Changing a nanobody against an arrestin-like domain

Target, an arrestin-like N-terminal domain-containing protein from the Terrabacteria group: MARADIRITLRDQPEGEDLLAFHPGEVVQGYVEILPHEDLQCRHVFARLRWQTEGRGDRDEGVGIEQDLFQGKLQSGLSRMFSFHLVVPDQPWSYAGHYVSIVWALEAMIDLPWSRDLRERMPVVIAPAWR

Starting binder, a nanobody of 125 residues: QVQLVESGGGSVQAGGSLRLSCAASGRTSSIDVMAWFRQAPGKERENVAVINLKTGRTYYAESVKGRFTISRDNAKNTVYLQMNSLKPEDTAVYYCAAWVFQPGDLSKPTTYNYWGQGTQVTVSS

Backbone model:
Amino acid sequence: MARADIRITLRDQPEGEDLLAFHPGEVVQGYVEILPHEDLQCRHVFARLRWQTEGRGDRDEGVGIEQDLFQGKLQSGLSRMFSFHLVVPDQPWSYAGHYVSIVWALEAMIDLPWSRDLRERMPVVIAPAWR
Amino acid sequence: QVQLVESGGGSVQAGGSLRLSCAASGRTSSIDVMAWFRQAPGKERENVAVINLKTGRTYYAESVKGRFTISRDNAKNTVYLQMNSLKPEDTAVYYCAAWVFQPGDLSKPTTYNYWGQGTQVTVSS
Repeated sequence: MARADIRITLRDQPEGEDLLAFHPGEVVQGYVEILPHEDLQCRHVFARLRWQTEGRGDRDEGVGIEQDLFQGKLQSGLSRMFSFHLVVPDQPWSYAGHYVSIVWALEAMIDLPWSRDLRERMPVVIAPAWR
Repeated sequence: QVQLVESGGGSVQAGGSLRLSCAASGRTSSIDVMAWFRQAPGKERENVAVINLKTGRTYYAESVKGRFTISRDNAKNTVYLQMNSLKPEDTAVYYCAAWVFQPGDLSKPTTYNYWGQGTQVTVSS
């Protein structure tokens, strides 16, 4: 059983389940909903845009931007909701290459002392603006 | 601009029930979340319940969970708070609030953009 249910909701999410695309400088708005199944002493609760490489060769990853939403106790059985406002970074852009791809995700992360962090991810695409 | 008007407050005996209403008007399509807060004399305003108008999901303060129910009628732009099994400690001015996407913890009053005037609820033992 998961230690908490975590949901990410975007304000302007399109109908369907298509991969969401954003351009540098856009603002990704939404909220994280957390239902703990036990008391959680959180060092941080983050909303963040993360990237990583996929494919052959060395793995690389980074946090493009993050927002610290909460520090403290999340009480078992009591749902919490935190909004986020993330400005999409200039780089790296999403990239589907022959050998290496760059992929982005919107992540909600509960940073816990003395145990594994809790995470929920939503894939996204960051691409240059078109005319 | 959004305007919120609460109604339904009053006095009841402990164990009784009340239903509060909050009618929203103006540019209501921009509202994503509505909430009820309450403030007892000498205390800070505290969150009671939250409803996400887009998803229908609801959230409650521990002190009211299982007794209060927040609900919506989107056709009427109205949110309700059904308060059952009322206790004297529920006595407060109850406020409706609306959130139009700004950063923050939605359990905190400073996160909300628009507020109603408040309606008094008094529970006698």

The site lies mostly on the target's strands, including Thr9, Tyr31, Glu33 and the stretch from Arg80 to His85, with Arg11 and several residues from Gln75 to Ser79 in loops. The nanobody meets it mainly through its three binding loops, CDR1, CDR2 and CDR3. Numbering is sequential along each chain, not by an antibody scheme. All structures and outcomes here are computed predictions, and none comes from an assay.

1. Would D32E, in CDR1, leave the binder holding the target any differently from the starting design? Result: Yes, it is predicted to bind much more strongly. Asp32 forms a salt bridge with target Arg11, whereas Glu32 lies against target Tyr31 instead. Binder Glu62, in the framework, also gains a hydrogen bond to target Gln75. Glutamate keeps the charge and adds a methylene group, which may help it reach the aromatic ring. D32E is carried forward.

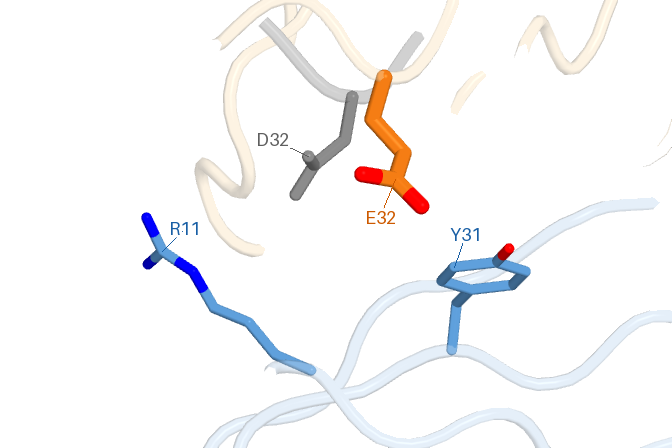
D32E beside target Arg11 and Tyr31, with the old side chain gray, the new one orange and target residues blue. Each close-up shows one of several predicted models, with close polar atoms joined by dashes; the text follows the consensus of the predictions, so the two can differ.

2. If you try S107N in CDR3, what do you anticipate for binding? Result: Essentially no change is predicted. Ser107 hydrogen-bonds to target Arg80, while Asn107 simply rests against it. Binder Arg57 and Trp99 also lose their packing against target Arg7 and Tyr31, respectively. The serine's hydrogen bond appears dispensable, at least with another small polar residue in its place. Ser107 stays.

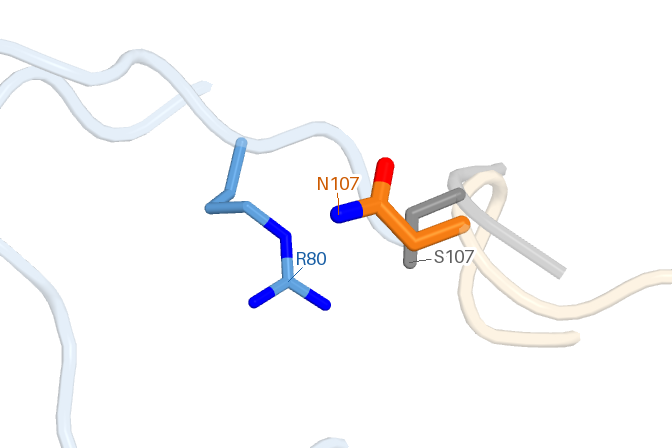
S107N beside target Arg80.

3. Would you expect E32M, in CDR1, to destabilise the complex? Result: Yes, it is predicted to be much less stable than with the best design so far. Glu32 sits against target Tyr31, but with methionine the binder cannot be placed reliably, so its contacts are unknown. Methionine has similar reach and no charge, which suggests that length alone is not enough here. Glu32 stays.

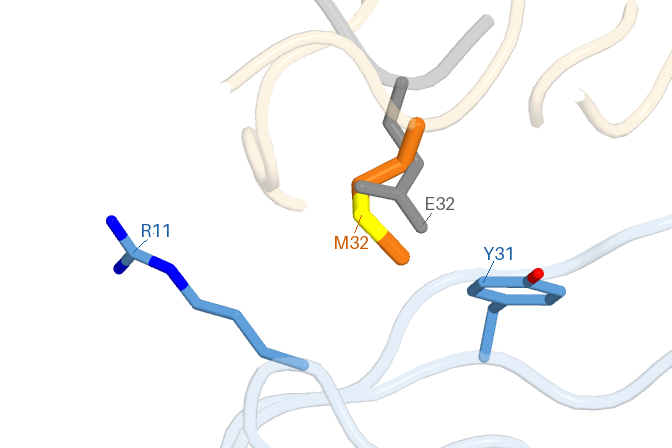
E32M with target Arg11 and Tyr31.

4. Would D105Y, in CDR3, alter how the binder holds the target? Result: Yes, predicted binding is much weaker. Asp105 makes a salt bridge with target Arg80 and touches target Phe82. The tyrosine variant yields no trustworthy arrangement of the complex. An aromatic ring might seem a good neighbour for phenylalanine, but it cannot supply the negative charge that pairs with arginine, and that loss is a plausible cause. Asp105 stays.

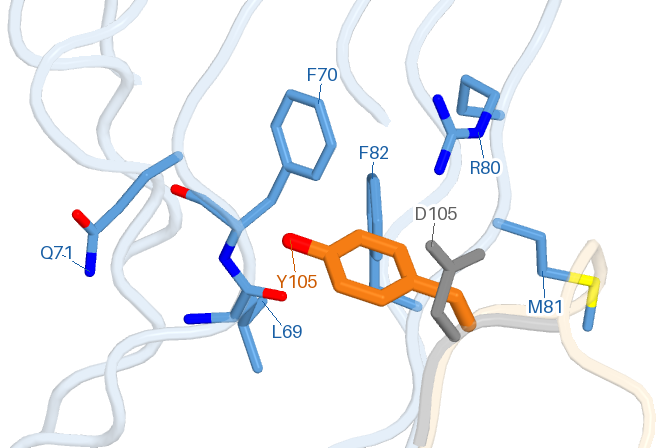
D105Y laid onto the earlier design's pose, with target residues including Phe70, Arg80 and Phe82.

5. What do you anticipate from Y59F in CDR2 together with Q102Y in CDR3? Result: Predicted binding is about the same. Tyr59 hydrogen-bonds to target Glu33 and lies against Glu33, Ser79 and Met81. Phe59 gives up the hydrogen bond, keeps the packing and adds target Arg80. Tyr102, like Gln102, bonds to target Ser83 through its backbone, which needs no particular side chain. Both changes may be neutral, or they may offset each other. Neither is adopted in this round.

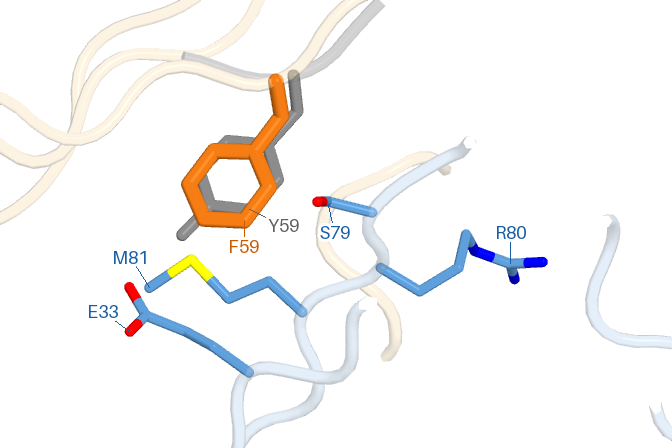
Y59F among target Glu33, Ser79, Arg80 and Met81.

6. Would you expect K54R and Y59F, both in CDR2, to destabilise the complex? Result: No, the model indicates a more stable complex. Lys54 only grazes target Thr9. Arg54 settles against it and hydrogen-bonds to target Tyr31 and the backbone of Arg11, as suits a broad guanidinium group rich in donors. Phe59 again trades its bond to target Glu33 for contact with Arg80, and binder Asn52 now bonds to Glu33. Arginine is a tempting explanation, but neither change is tested alone. Both are carried forward.

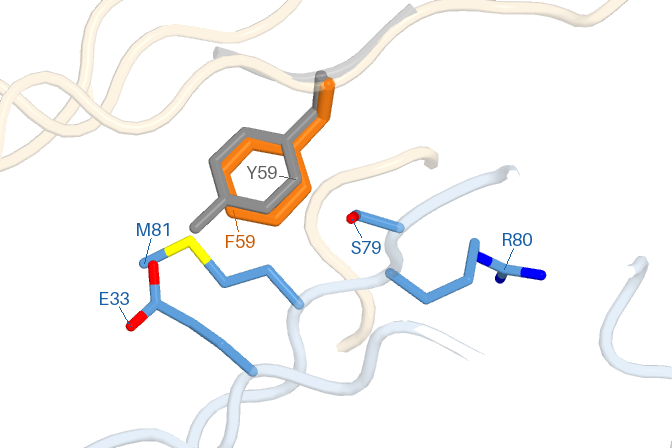
Y59F with target Glu33, Ser79, Arg80 and Met81.

7. Would R54N, in CDR2, make the binder behave differently from the best design so far? Result: Yes, it is expected to bind far more weakly. Arg54's contacts with target Thr9, Arg11 and Tyr31 shrink to a faint touch on Tyr31. Binder Glu32 also loses its hydrogen bond and packing with Tyr31, although binder Phe101 gains contact with target Gln29. Asparagine can donate hydrogen bonds, but is probably too short to reach the same partners. Arg54 stays.

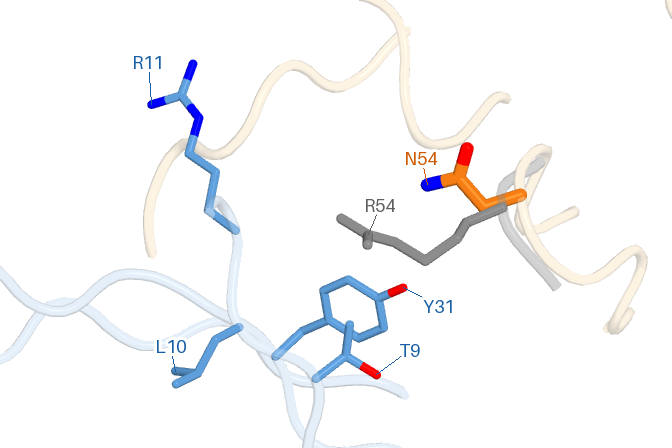
R54N near target Thr9, Leu10, Arg11 and Tyr31.

8. If you try F101E in CDR3, what outcome do you anticipate? Result: A large decline in predicted binding. Phe101 covers target Arg11, Gly30 and Tyr31, and its backbone bonds to target His85. Glu101 merely brushes Arg11, Gln29 and His85. Binder Asn52 loses hydrogen bonds, and binder Glu32 gains a salt bridge to Arg11 but comes near the like charge of target Asp12. Glycine leaves room for a flat ring against the strand, so this patch probably needs covering more than it needs a charge partner for Arg11. Phe101 stays.

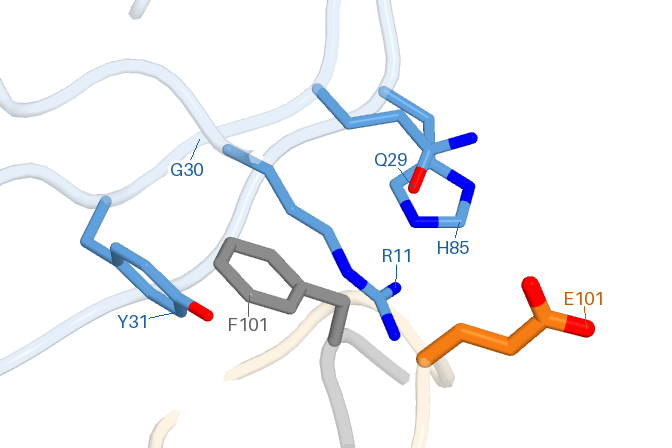
F101E with target Arg11, Gln29, Gly30, Tyr31 and His85.

9. Would you expect L106M, in CDR3, to destabilise the complex? Result: Yes, the computed complex is less stable. Leu106 makes a backbone-to-backbone hydrogen bond with target Met81 and nestles against Met81 and Phe82. Met106 keeps the bond and the Met81 contact but loses Phe82. Both side chains are hydrophobic, so the difference may lie in shape, with branched leucine filling the space better. Leu106 stays.

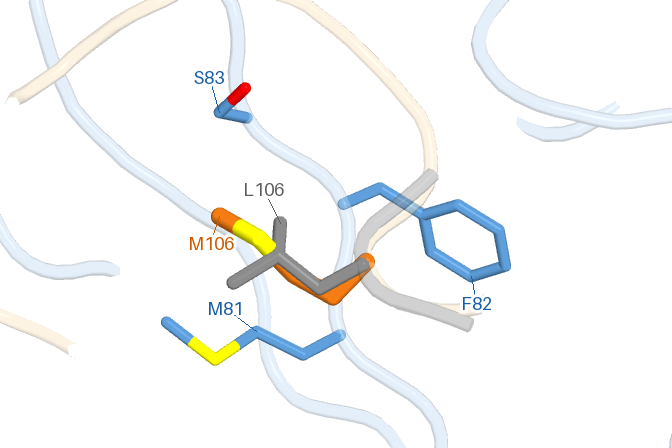
L106M beside target Met81, Phe82 and Ser83.

10. Would L106A, at the same CDR3 position, change the binder's hold? Result: Yes, the prediction is for weaker binding. Alanine also preserves the backbone bond and the contact with target Met81 while losing Phe82. Elsewhere, binder Glu32 shifts from target Tyr31 to Arg11, and binder Arg54 leaves target Thr9. Since a long side chain and a short one both miss Phe82 and both fare worse, leucine's fit against that ring probably matters. Leu106 stays.

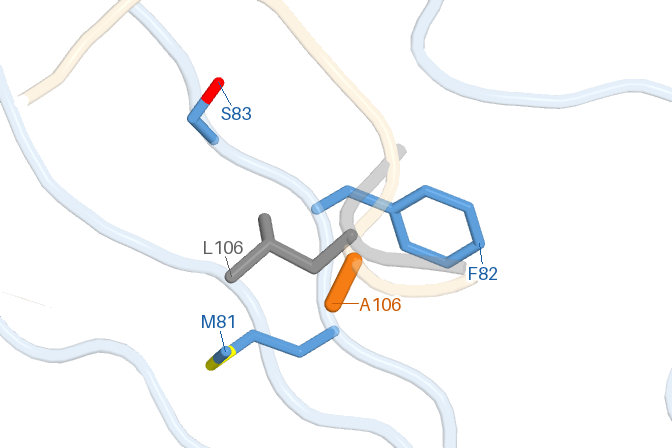
L106A beside target Met81, Phe82 and Ser83.

11. What do you anticipate from D105Q in CDR3? Result: A steep decline in modelled binding. Asp105 pairs with target Arg80 and touches Phe82, whereas the glutamine variant has no dependable position on the target. Glutamine is polar and smaller than tyrosine, yet it also fares badly. Both lack aspartate's charge, which strengthens the inference that the salt bridge matters. Asp105 stays.

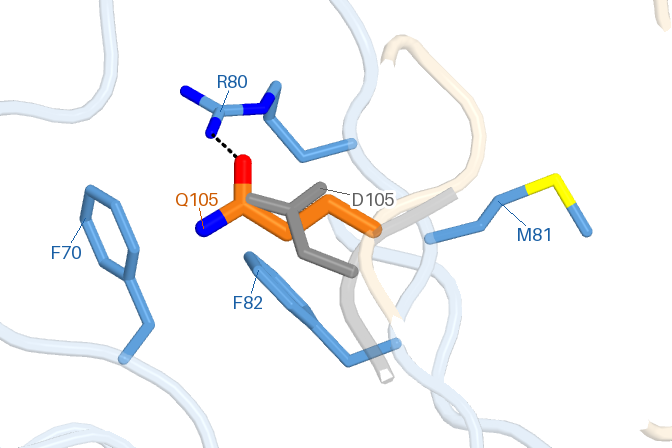
D105Q with target Phe70, Arg80, Met81 and Phe82.

12. Would you expect W99L and F101E, together in CDR3, to destabilise the complex? Result: Yes, a large loss of stability is predicted. Trp99 lies against target Tyr31 and Ser83, and Phe101 against Arg11, Gly30 and Tyr31. With both rings gone, the binding arrangement is too uncertain to read. F101E alone is already very damaging in round 8, so this pair says little about leucine at 99. Neither change is kept.

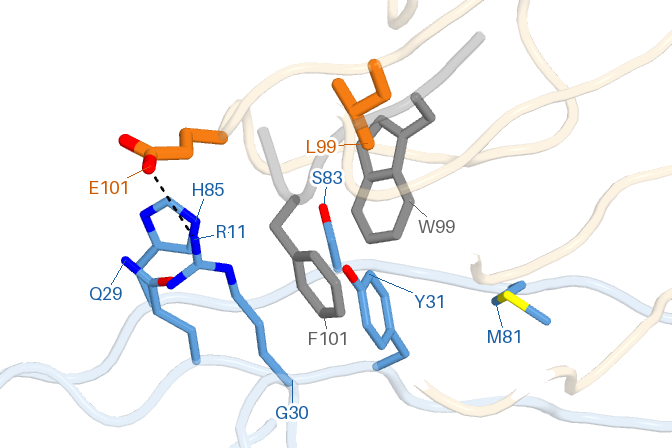
W99L and F101E with target residues including Arg11, Gly30, Tyr31 and Ser83.

13. Would R54E and F59T, both in CDR2, leave binding any different? Result: Yes, it is predicted to be far weaker. Glu54 loses arginine's contacts with target Thr9, Arg11 and Tyr31, and sits near target Asp12, where like charges should repel. Thr59 still touches target Ser79, Arg80 and Met81 but no longer Glu33. Binder Val33 also loses target Met81. The charge reversal and the missing ring could each contribute, and this round cannot separate them. Neither is kept.

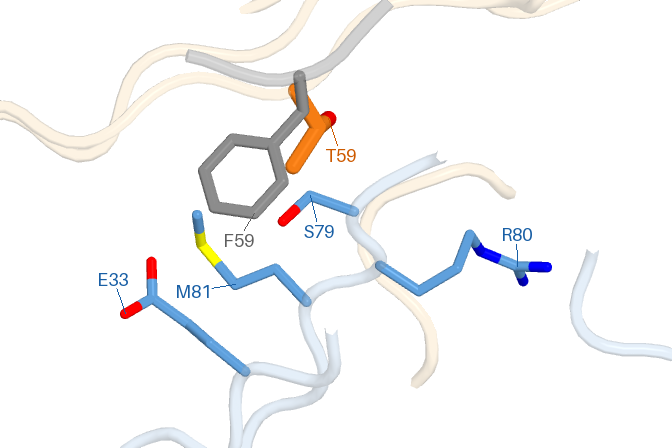
F59T among target Glu33, Ser79, Arg80 and Met81.

14. If you try E32M in CDR1 now that Arg54 and Phe59 are present, what do you anticipate? Result: A decline in predicted binding, though smaller than in round 3. In this design Glu32 both touches target Tyr31 and hydrogen-bonds to it. Met32 makes no consistent contact with the target, and binder Arg54 loses target Thr9. Methionine is a poor hydrogen-bond acceptor, so the carboxylate seems to be part of what makes glutamate useful. Glu32 stays.

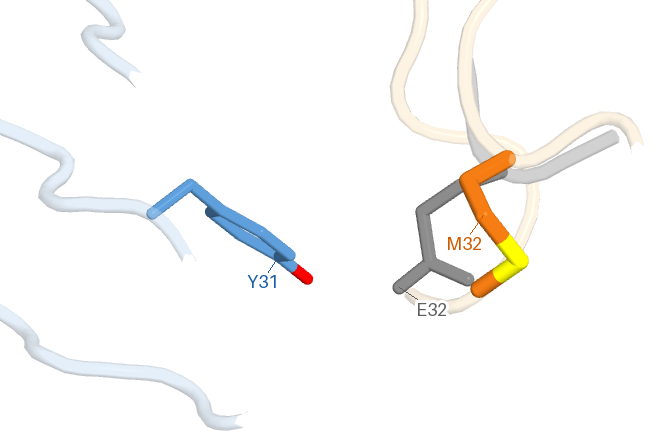
E32M near target Tyr31.

15. Would you expect W99F, in CDR3, to destabilise the complex? Result: No, the complex is predicted to be more stable. Trp99 touches target Tyr31 and Ser83, while Phe99 keeps only Tyr31. Binder Glu32 gives up packing on Tyr31 and gains a salt bridge with target Arg11, and binder Arg57 and Phe101 gain packing against target Glu33 and Gln29, respectively. Binder Asn52 loses its bonds to Tyr31 and Glu33. The smaller ring may let its neighbours settle better, but these mixed contacts do not clearly explain the gain. W99F is carried forward.

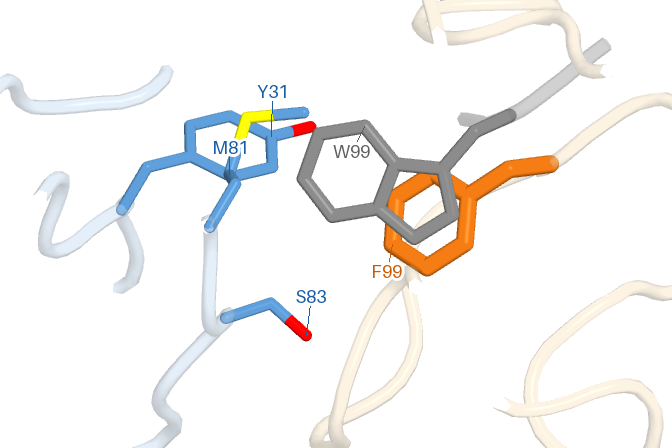
W99F with target Tyr31, Met81 and Ser83.

16. Would D105M, in CDR3, bind any differently from the best design so far? Result: Yes, much more weakly by prediction. Met105 keeps aspartate's contact with target Phe82 and also lies against Phe70 and Arg80, but the salt bridge to Arg80 is gone. Binder Val33 loses target Met81 as well. Aromatic, polar and hydrophobic replacements all fare badly here, suggesting that extra packing cannot replace a short, negatively charged side chain. Asp105 stays.

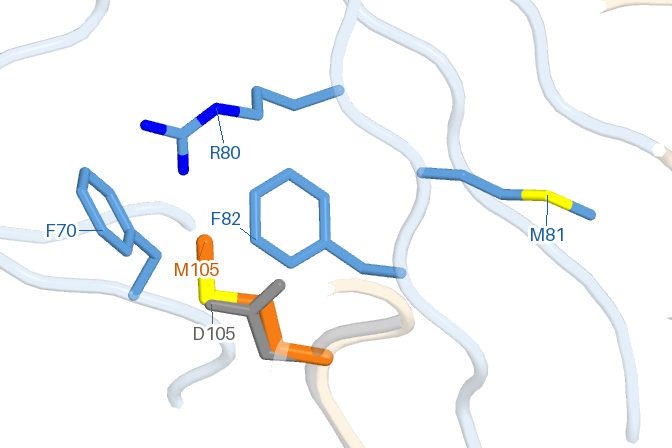
D105M with target Phe70, Arg80, Met81 and Phe82.

The best design overall comes from round 15 and carries D32E, K54R, Y59F and W99F. It is predicted to bind far better than the starting design, with a confidently modelled interface.

Final binder: QVQLVESGGGSVQAGGSLRLSCAASGRTSSIEVMAWFRQAPGKERENVAVINLRTGRTFYAESVKGRFTISRDNAKNTVYLQMNSLKPEDTAVYYCAAFVFQPGDLSKPTTYNYWGQGTQVTVSS

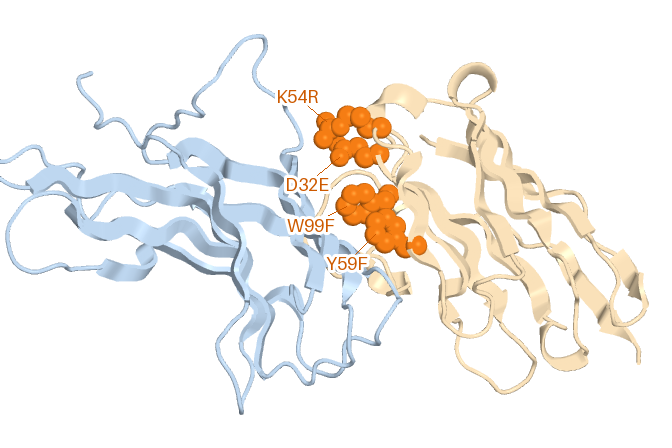
The whole final complex, with the target pale blue, the binder pale orange and the side chains that differ from the start as orange spheres.

What does this target want from a binder? The predictions favor a CDR3 that runs along the target's strand, with binder Gly104 and Leu106 making backbone hydrogen bonds to target Ser83 and Met81. On that footing they favor aspartate at binder position 105 to pair with target Arg80, and leucine at 106 to fit against Met81 and Phe82. Around target Tyr31 they favor aromatic rings: phenylalanine at 101, and phenylalanine over tryptophan at 99.

In CDR1, glutamate at 32 is preferred, combining reach with a carboxylate that can engage target Tyr31 and Arg11. In CDR2, arginine at 54 and phenylalanine at 59 are favored as a pair. Arg54 is not among the final model's contacts, so its exact role remains uncertain. Positions 102 and 107 appear more tolerant, on limited evidence.

The predictions argue against neutral replacements for Asp105, an acid in place of Phe101, methionine at 32, and methionine or alanine at 106. They also disfavor asparagine at 54 and, more tentatively, an acid there near target Asp12.